# Mutating a minibinder against methylmalonyl-CoA epimerase

The starting design is a helical, 91-residue minibinder aimed at a Corynebacterium methylmalonyl-CoA epimerase, possibly a single domain of it.

Target: MSNDVSGIEIPHEYVTCLDHVGIAVPDLDEAIEHYRSVYGWVCHHVEKNEEQGVAEAMIGPKNISEKEGMIQLLAPLSPDSTIGKFLDKKGPGIQQMCLRVNNLDALTEHIKAQGMRVLYPEAKIGTGGARINFVHPKDAGGVLLELTEPKK

Starting design: MSEEEDEEEEEEEEEEEDEDMFIDTLVSSLKFSKLSPEEKLKQMVYVVKQLGLELSDEDKEALLFALENGDDWEFVLEEIIERKRRERRRR

Predicted structure:
Amino acid sequence: MSNDVSGIEIPHEYVTCLDHVGIAVPDLDEAIEHYRSVYGWVCHHVEKNEEQGVAEAMIGPKNISEKEGMIQLLAPLSPDSTIGKFLDKKGPGIQQMCLRVNNLDALTEHIKAQGMRVLYPEAKIGTGGARINFVHPKDAGGVLLELTEPKK
Amino acid sequence: MSEEEDEEEEEEEEEEEDEDMFIDTLVSSLKFSKLSPEEKLKQMVYVVKQLGLELSDEDKEALLFALENGDDWEFVLEEIIERKRRERRRR
Repeated sequence: MSNDVSGIEIPHEYVTCLDHVGIAVPDLDEAIEHYRSVYGWVCHHVEKNEEQGVAEAMIGPKNISEKEGMIQLLAPLSPDSTIGKFLDKKGPGIQQMCLRVNNLDALTEHIKAQGMRVLYPEAKIGTGGARINFVHPKDAGGVLLELTEPKK
Repeated sequence: MSEEEDEEEEEEEEEEEDEDMFIDTLVSSLKFSKLSPEEKLKQMVYVVKQLGLELSDEDKEALLFALENGDDWEFVLEEIIERKRRERRRR
């Protein structure tokens, strides 16, 4: 039986899907080619942010839908970048996980009420006008958790 | 050195690594924001408190001065955090 959410009322249905999993890698092109050659995934977007010293690639199946999450590959352009520091301390691996949400303010207040730590007391405007916040890794199962509310 | 002491050191290192992830995220956010020096300080105070550390009045003055003058506030914050960590380790 499929998960029929139409007949289920779930309190706090603020999370709509997994938006992405961010993976720190030493070399972006090698990681892109690995996923392509082994799993047949394609690169949907590549971006370099020279100010932050990070390059990223959003990868997933060729026919991915808007409701399906991607892998965000993150490579350092400089060793002092956030990704460079992550690689130095923890090596390659999952650097963050991002949940897509439809009401970040309400979810953030619920998270705070649980005694969990958020990075911003109020949501911040991120890339593309999306609203974002982060949850401390110890409060999120050991992984830095991003919450993103897309611009409507 | 006993196994118990080695385990405590590893737990402290893991805690500081998790703190570093949070702090690095904050620093990146503030570095490229258009927030005022006072708003940036307010966010630093909030996040540092979330980590169980606390900026003294002297720490806040040093950070605000660096922010207002375009100085290396990231280095100032790093020095403050490391001092707080050394103080925590002594207890």

Binder helix 1 makes most of the contacts. Its acidic residues pair with target K85, K89, K90 and K138, while its F22 lies against a largely nonpolar patch including target V118, L119, F134 and H136. Helix 2 meets the target loop from R117 to P121.

All structures and outcomes here are computed predictions, unverified by experiment. Mutations are always in the binder, and each variant is compared with its parent, the best design so far.

## 1. Position 28

The mutation is S to G at position 28, where serine hydrogen-bonds to target Q52. Compared with the parent, this variant shows essentially no change in predicted affinity. Glycine only grazes the target, but new contacts, including binder D24 with target K89, may compensate. The starting design remains the parent.

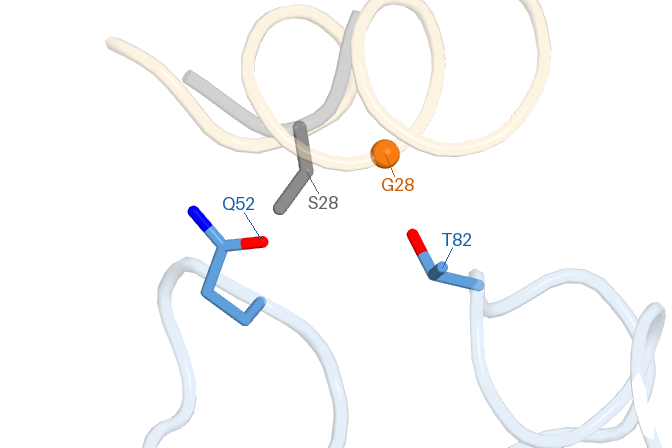
S to G at position 28 near target Q52 and T82, with the old side chain gray, the new one orange and target residues blue. The close-ups each come from a single predicted structure, whose polar contacts are dashed; only those that persist from model to model count as bonds in the text.

## 2. Positions 29 and 47

S to W at position 29 comes with V to A at position 47. The serine hydrogen-bonds to target Y120, and the valine rests on target L119. In the model, the pair helps binding and is carried forward. Tryptophan lies against target Y120 and K124, while alanine scarcely reaches L119. The broad ring may add buried surface, though neither mutation is tested alone.

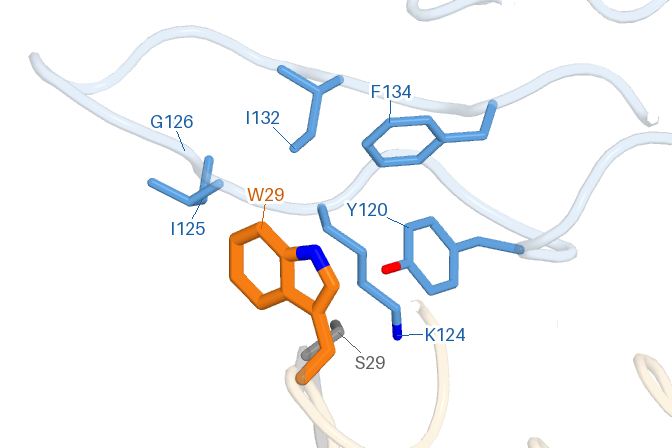
S to W at position 29, with target Y120, K124 and F134.

## 3. Positions 26 and 28

This variant has L to V at position 26 and S to M at position 28. In the parent, leucine contacts target Y120 and serine hydrogen-bonds to target T82. The combination is a large predicted loss for binding. Valine meets target L119 instead, methionine lies against target Q52 and S81, and binder F22 leaves target F134. Either shorter reach at 26 or extra bulk at 28 could disturb the helix's seating.

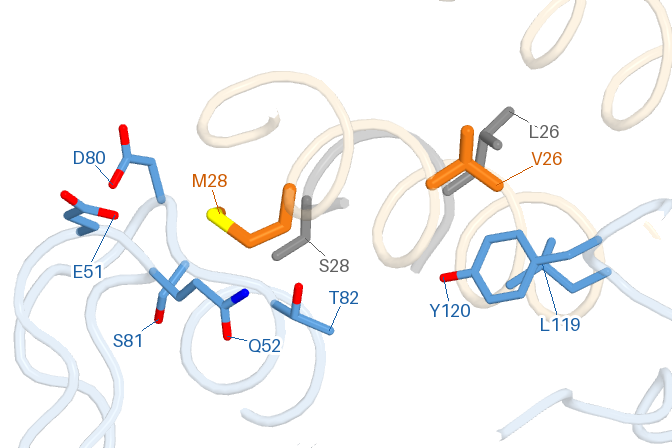
L to V at position 26 and S to M at position 28, with target Q52, S81, L119 and Y120.

## 4. Positions 20 and 50

D to G at position 20 replaces a salt-bridge partner of target K89, and Q to M at position 50 alters a residue touching target R117. Relative to the parent, predicted affinity falls sharply. Methionine still touches R117, but glycine makes no lasting contact, and binder F22 leaves target F134. Losing the charge pair and loosening the helix with glycine are plausible causes.

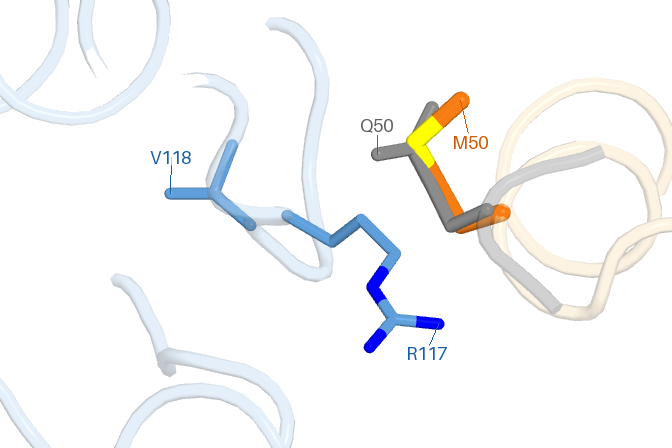
Q to M at position 50, with target R117 and V118.

## 5. Positions 29 and 32

W to D at position 29 is paired with F to V at position 32. The tryptophan covers target Y120 and K124, and the phenylalanine meets target E51 and Q52. These mutations help modelled binding, giving a new parent. Aspartate hydrogen-bonds to Y120 and forms a salt bridge with K124, while valine keeps the phenylalanine's partners. Elsewhere, binder E78 pairs with target K85. A carboxylate seems well matched to a hydroxyl beside a lysine, although valine may share the credit.

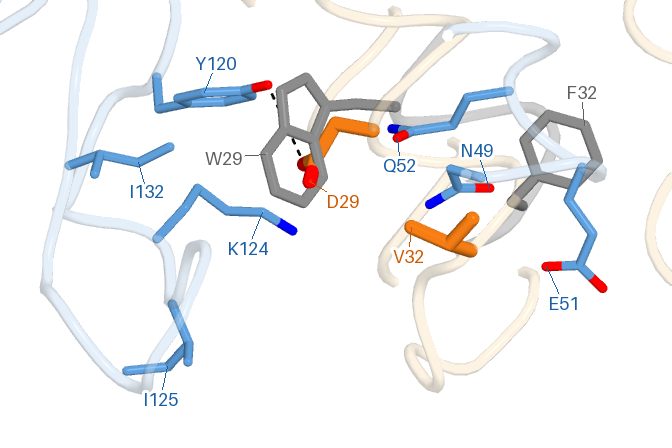
W to D at position 29 and F to V at position 32, with target E51, Q52, Y120 and K124.

## 6. Positions 22 and 29

The mutations are F to Y at position 22, within the target patch around L119 and H136, and D to R at position 29, which pairs with target K124. Together they are a large predicted loss for binding. The model cannot place this binder reliably, so there are no contacts to interpret. Burying a hydroxyl or putting a positive charge beside lysine could each be costly.

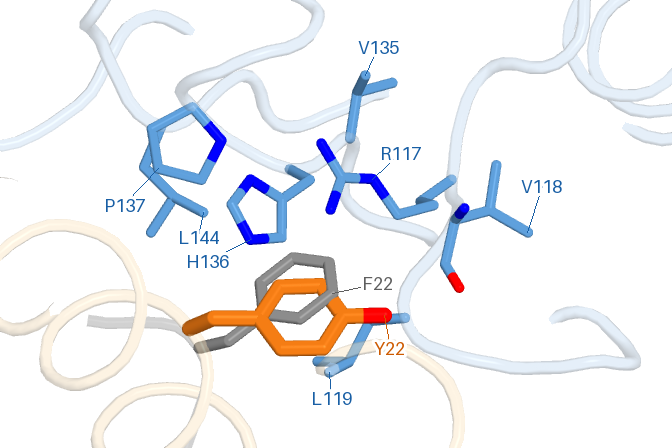
F to Y at position 22, with target V118, L119, H136 and L144.

## 7. Positions 17 and 29

E to S at position 17 and D to V at position 29 replace the acids paired with target K90 and K124, respectively. Against the parent, the variant shows a steep drop in computed affinity. Serine hardly reaches K90, and valine touches target Y120 without a hydrogen bond. Both salt bridges disappear and binder F22 slips off target F134 and V135, which together may explain the drop.

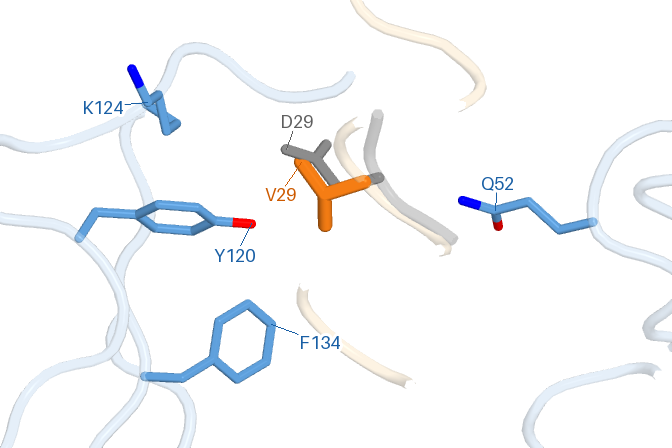
D to V at position 29, with target Y120 and K124.

## 8. Positions 26 and 78

L to K at position 26 accompanies E to K at position 78. The leucine sits on target L119 and Y120, and the glutamate pairs with target K85. The changes are predicted to hurt binding badly. Binder K26 keeps those neighbors and hydrogen-bonds to the L119 backbone, while binder K78 faces the like charge of K85. That repulsion and a charge on a nonpolar surface are both suspects.

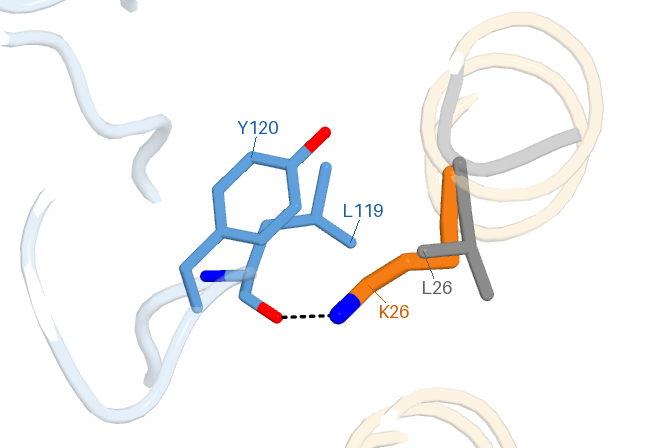
L to K at position 26, with target L119 and Y120.

## 9. Positions 26 and 51

Here L to E at position 26 joins L to F at position 51. The first leucine contacts target L119 and Y120, and the second just brushes target H136. This is a large loss for modelled binding. The binder adopts a different pose, with glutamate grazing target T82 and phenylalanine against target R117 and H136. Burying an acid may be unfavorable, but the rearrangement obscures the cause.

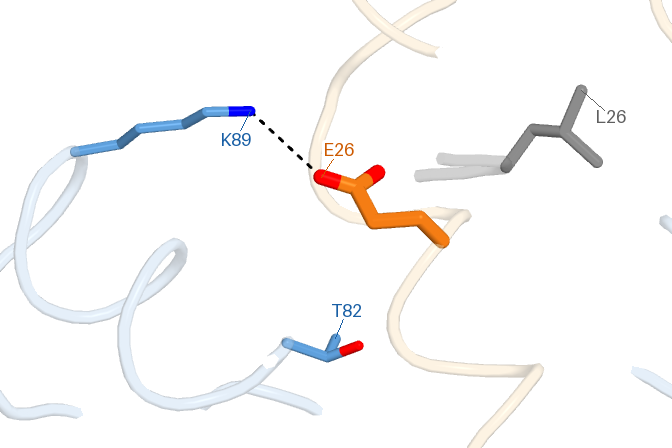
L to E at position 26 near target T82 and K89, with the old binder laid onto the new pose.

## 10. Positions 20 and 22

The variant carries D to E at position 20, opposite target K89, and F to A at position 22, on the nonpolar patch. Its predicted affinity is far below the parent's. Glutamate preserves the salt bridge, but alanine only skims target L119, H136 and P137, and bridges to target K90 and K138 vanish. The space left by the ring is the likelier problem.

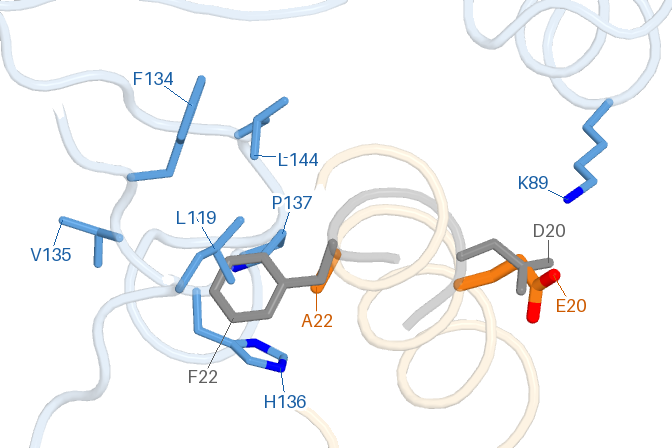
D to E at position 20 and F to A at position 22, with target K89, L119, F134 and H136.

## 11. Positions 30 and 50

L to A at position 30 changes a residue with no regular target contact, and Q to T at position 50 changes one touching target R117. The pair neither helps nor hurts computed binding appreciably, and the parent stays. Threonine still meets R117, which may be all that is needed. Binder E78 loses its bridge to target K85 without evident cost.

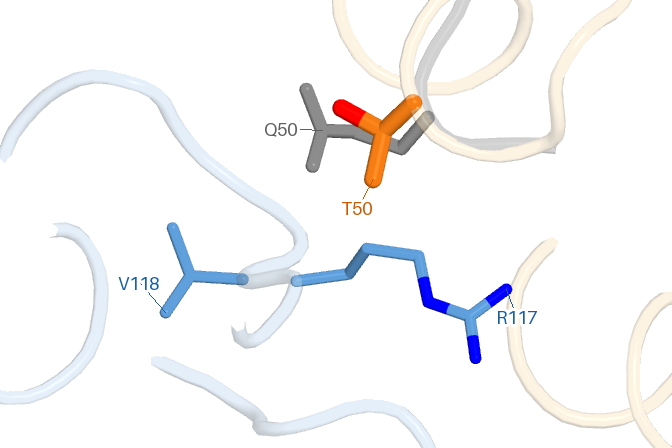
Q to T at position 50, with target R117 and V118.

## 12. Positions 18 and 25

D to Y at position 18 comes with T to Q at position 25. The aspartate touches target P137 and pairs with K138, and the threonine contacts target L119 and F134. The combination is a predicted gain for binding and becomes the parent. Tyrosine spreads across target H136, P137, K138 and G142, while binder E15 takes over the salt bridge. Glutamine additionally reaches target L144. Both larger side chains probably fill the interface better, though their contributions cannot be separated.

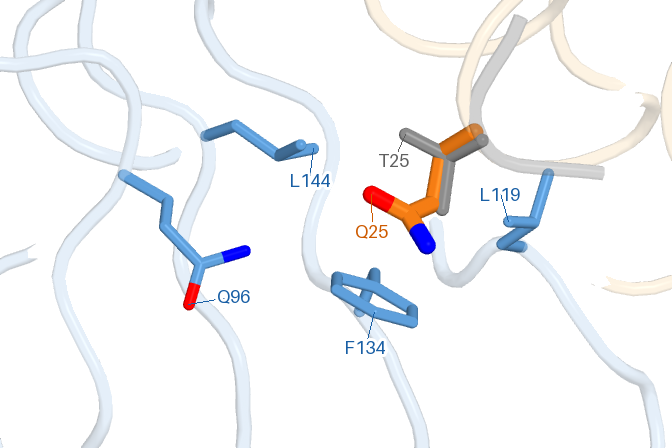
T to Q at position 25, with target Q96, L119, F134 and L144.

## 13. Position 76

V to I at position 76 alters a helix 4 residue with no persistent target contact. Predicted affinity stays about level with the parent, which is retained. Isoleucine likewise stays clear of the target, probably explaining the indifference.

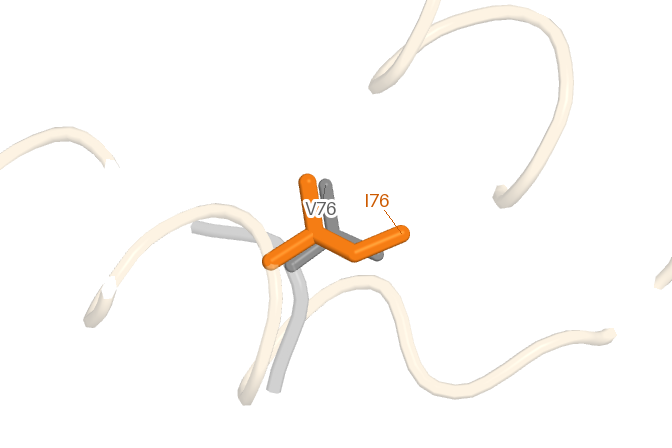
V to I at position 76, with no target residue close enough to draw.

## 14. Position 21

The mutation is M to I at position 21, where methionine touches target K90 and P137. It helps binding in the model and is carried forward. Isoleucine nestles against target F86, P137 and L144, although binder F22 gives up target F134, V135 and L144. As the only mutation, it earns the credit, likely because a compact, branched side chain fits these nonpolar neighbors.

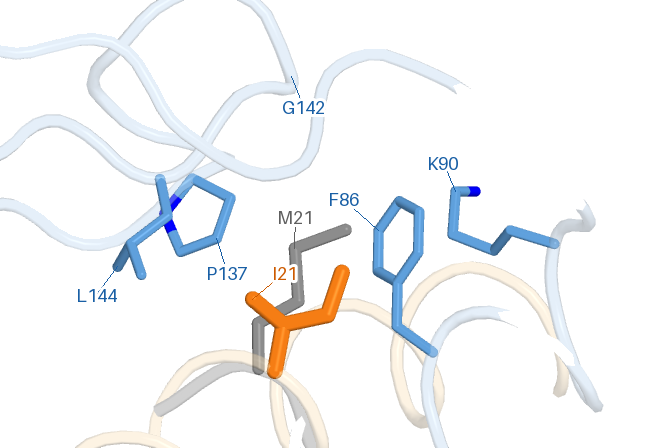
M to I at position 21, with target F86, K90, P137 and L144.

## 15. Positions 46 and 74

Y to H at position 46 is combined with E to P at position 74. The tyrosine lies along target V118 through P121, while the glutamate has no stable contact. The pair is predicted to be roughly binding-neutral and is not kept. Histidine covers much the same loop and hydrogen-bonds to the target L119 backbone, perhaps offsetting contacts lost by binder Q43. Proline stays off the interface.

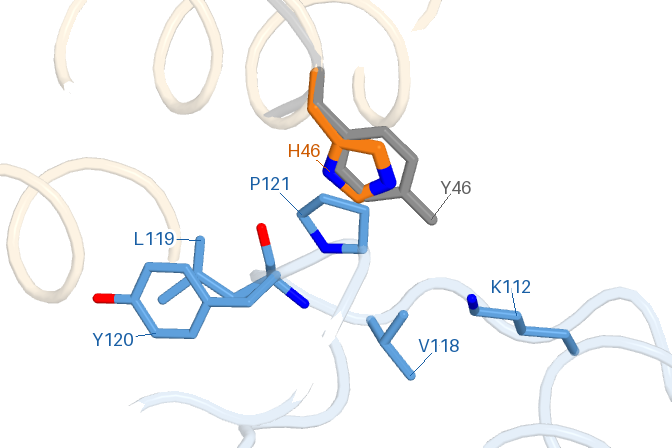
Y to H at position 46, with target V118, L119, Y120 and P121.

## 16. Positions 31 and 43

This variant has K to T at position 31 and Q to W at position 43. The lysine grazes target E51 and Q52, while the glutamine touches target Y120 and hydrogen-bonds to K124. Compared with the parent, it loses predicted affinity. Threonine meets E51, and tryptophan covers target Y120, P121, E122 and K124. Wider contact may not repay the lost hydrogen bond or the removal of a positive charge near E51.

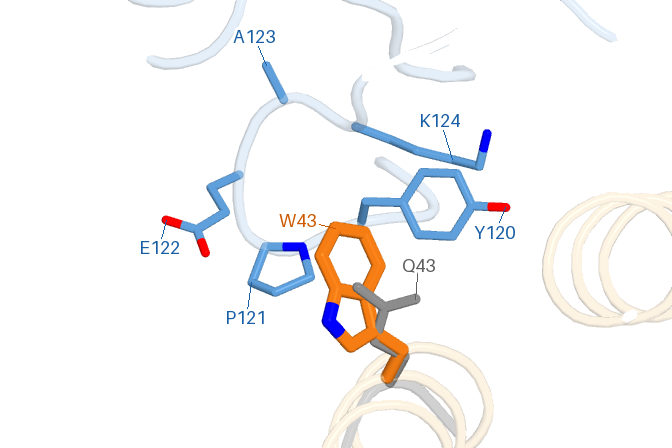
Q to W at position 43, with target Y120, P121, E122 and K124.

## 17. Positions 15 and 22

E to F at position 15 replaces the partner of target K138, and F to D at position 22 replaces the ring against target V118, L119, H136 and P137. These mutations severely hurt modelled binding. The new phenylalanine hardly reaches K138, and aspartate keeps only H136, with a hydrogen bond. That bond probably cannot offset the lost nonpolar contact and salt bridge.

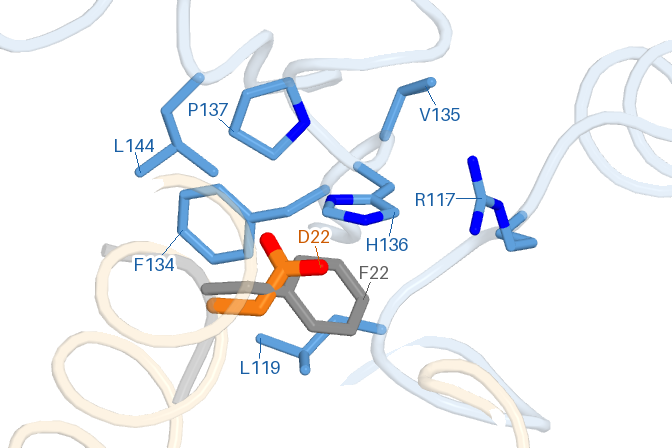
F to D at position 22, with target L119, F134, H136 and P137.

## 18. Positions 22 and 43

F to I at position 22, on the same patch, accompanies Q to M at position 43, which hydrogen-bonds to target K124. The pair is a predicted loss for binding. Isoleucine retains target H136 and P137 but not V118 or L119, and methionine touches target Y120 and P121 without the hydrogen bond. Staying nonpolar at 22 may limit the damage without matching the ring's reach.

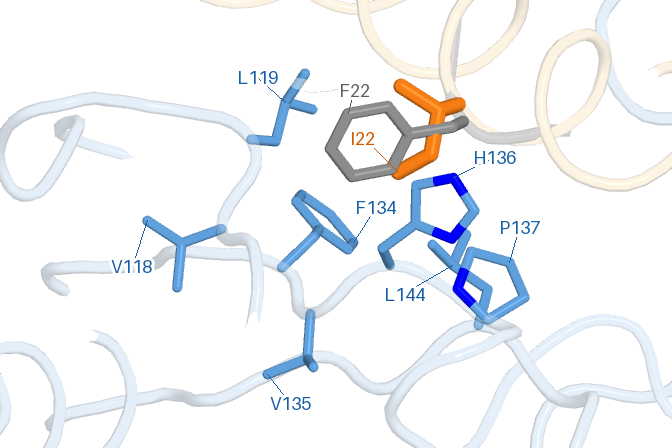
F to I at position 22, with target V118, L119, H136 and P137.

## The best design and what the target wants

Variant 14 is the best overall, with far better predicted binding than the start and a confidently modelled interface. It carries Y18, I21, Q25, D29, V32 and A47 as its mutations.

Final design: MSEEEDEEEEEEEEEEEYEDIFIDQLVSDLKVSKLSPEEKLKQMVYAVKQLGLELSDEDKEALLFALENGDDWEFVLEEIIERKRRERRRR

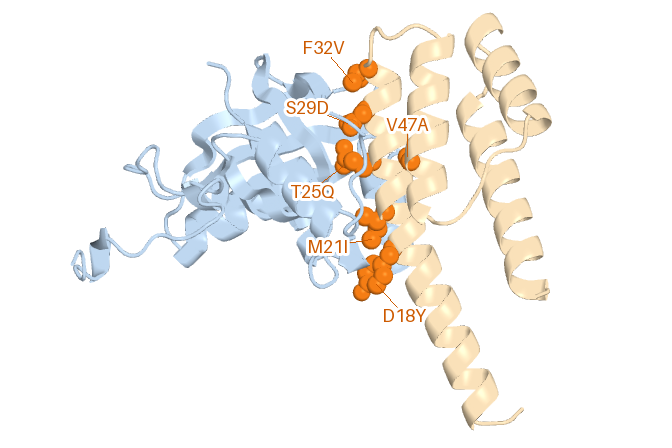
The final complex, with the target pale blue, the binder pale orange and side chains that differ from the start as orange spheres.

The predictions favor a helix with a nonpolar center. Binder I21 fits target F86, P137 and L144, F22 spans target V118, L119, H136 and P137, and L26 covers target L119 and Y120. Every variant replacing F22 or L26 fares worse, though each includes a second mutation. Larger side chains at the flanks, Y18 and Q25, are favored as a pair.

Around that center, the model favors acids at binder positions 15, 17, 20 and 24, facing target K138, K90, K89 and K85. Aspartate suits position 29, where it hydrogen-bonds to target Y120 in the final design. On helix 2, Q43 hydrogen-bonds to target K124 and a ring at 46 lies along the neighboring loop. Positions 30, 50, 74 and 76 tolerate at least some changes.

The predictions argue against shrinking or charging positions 22 and 26, placing positive charges opposite the target's lysines, and trading polar partnerships for bulk alone.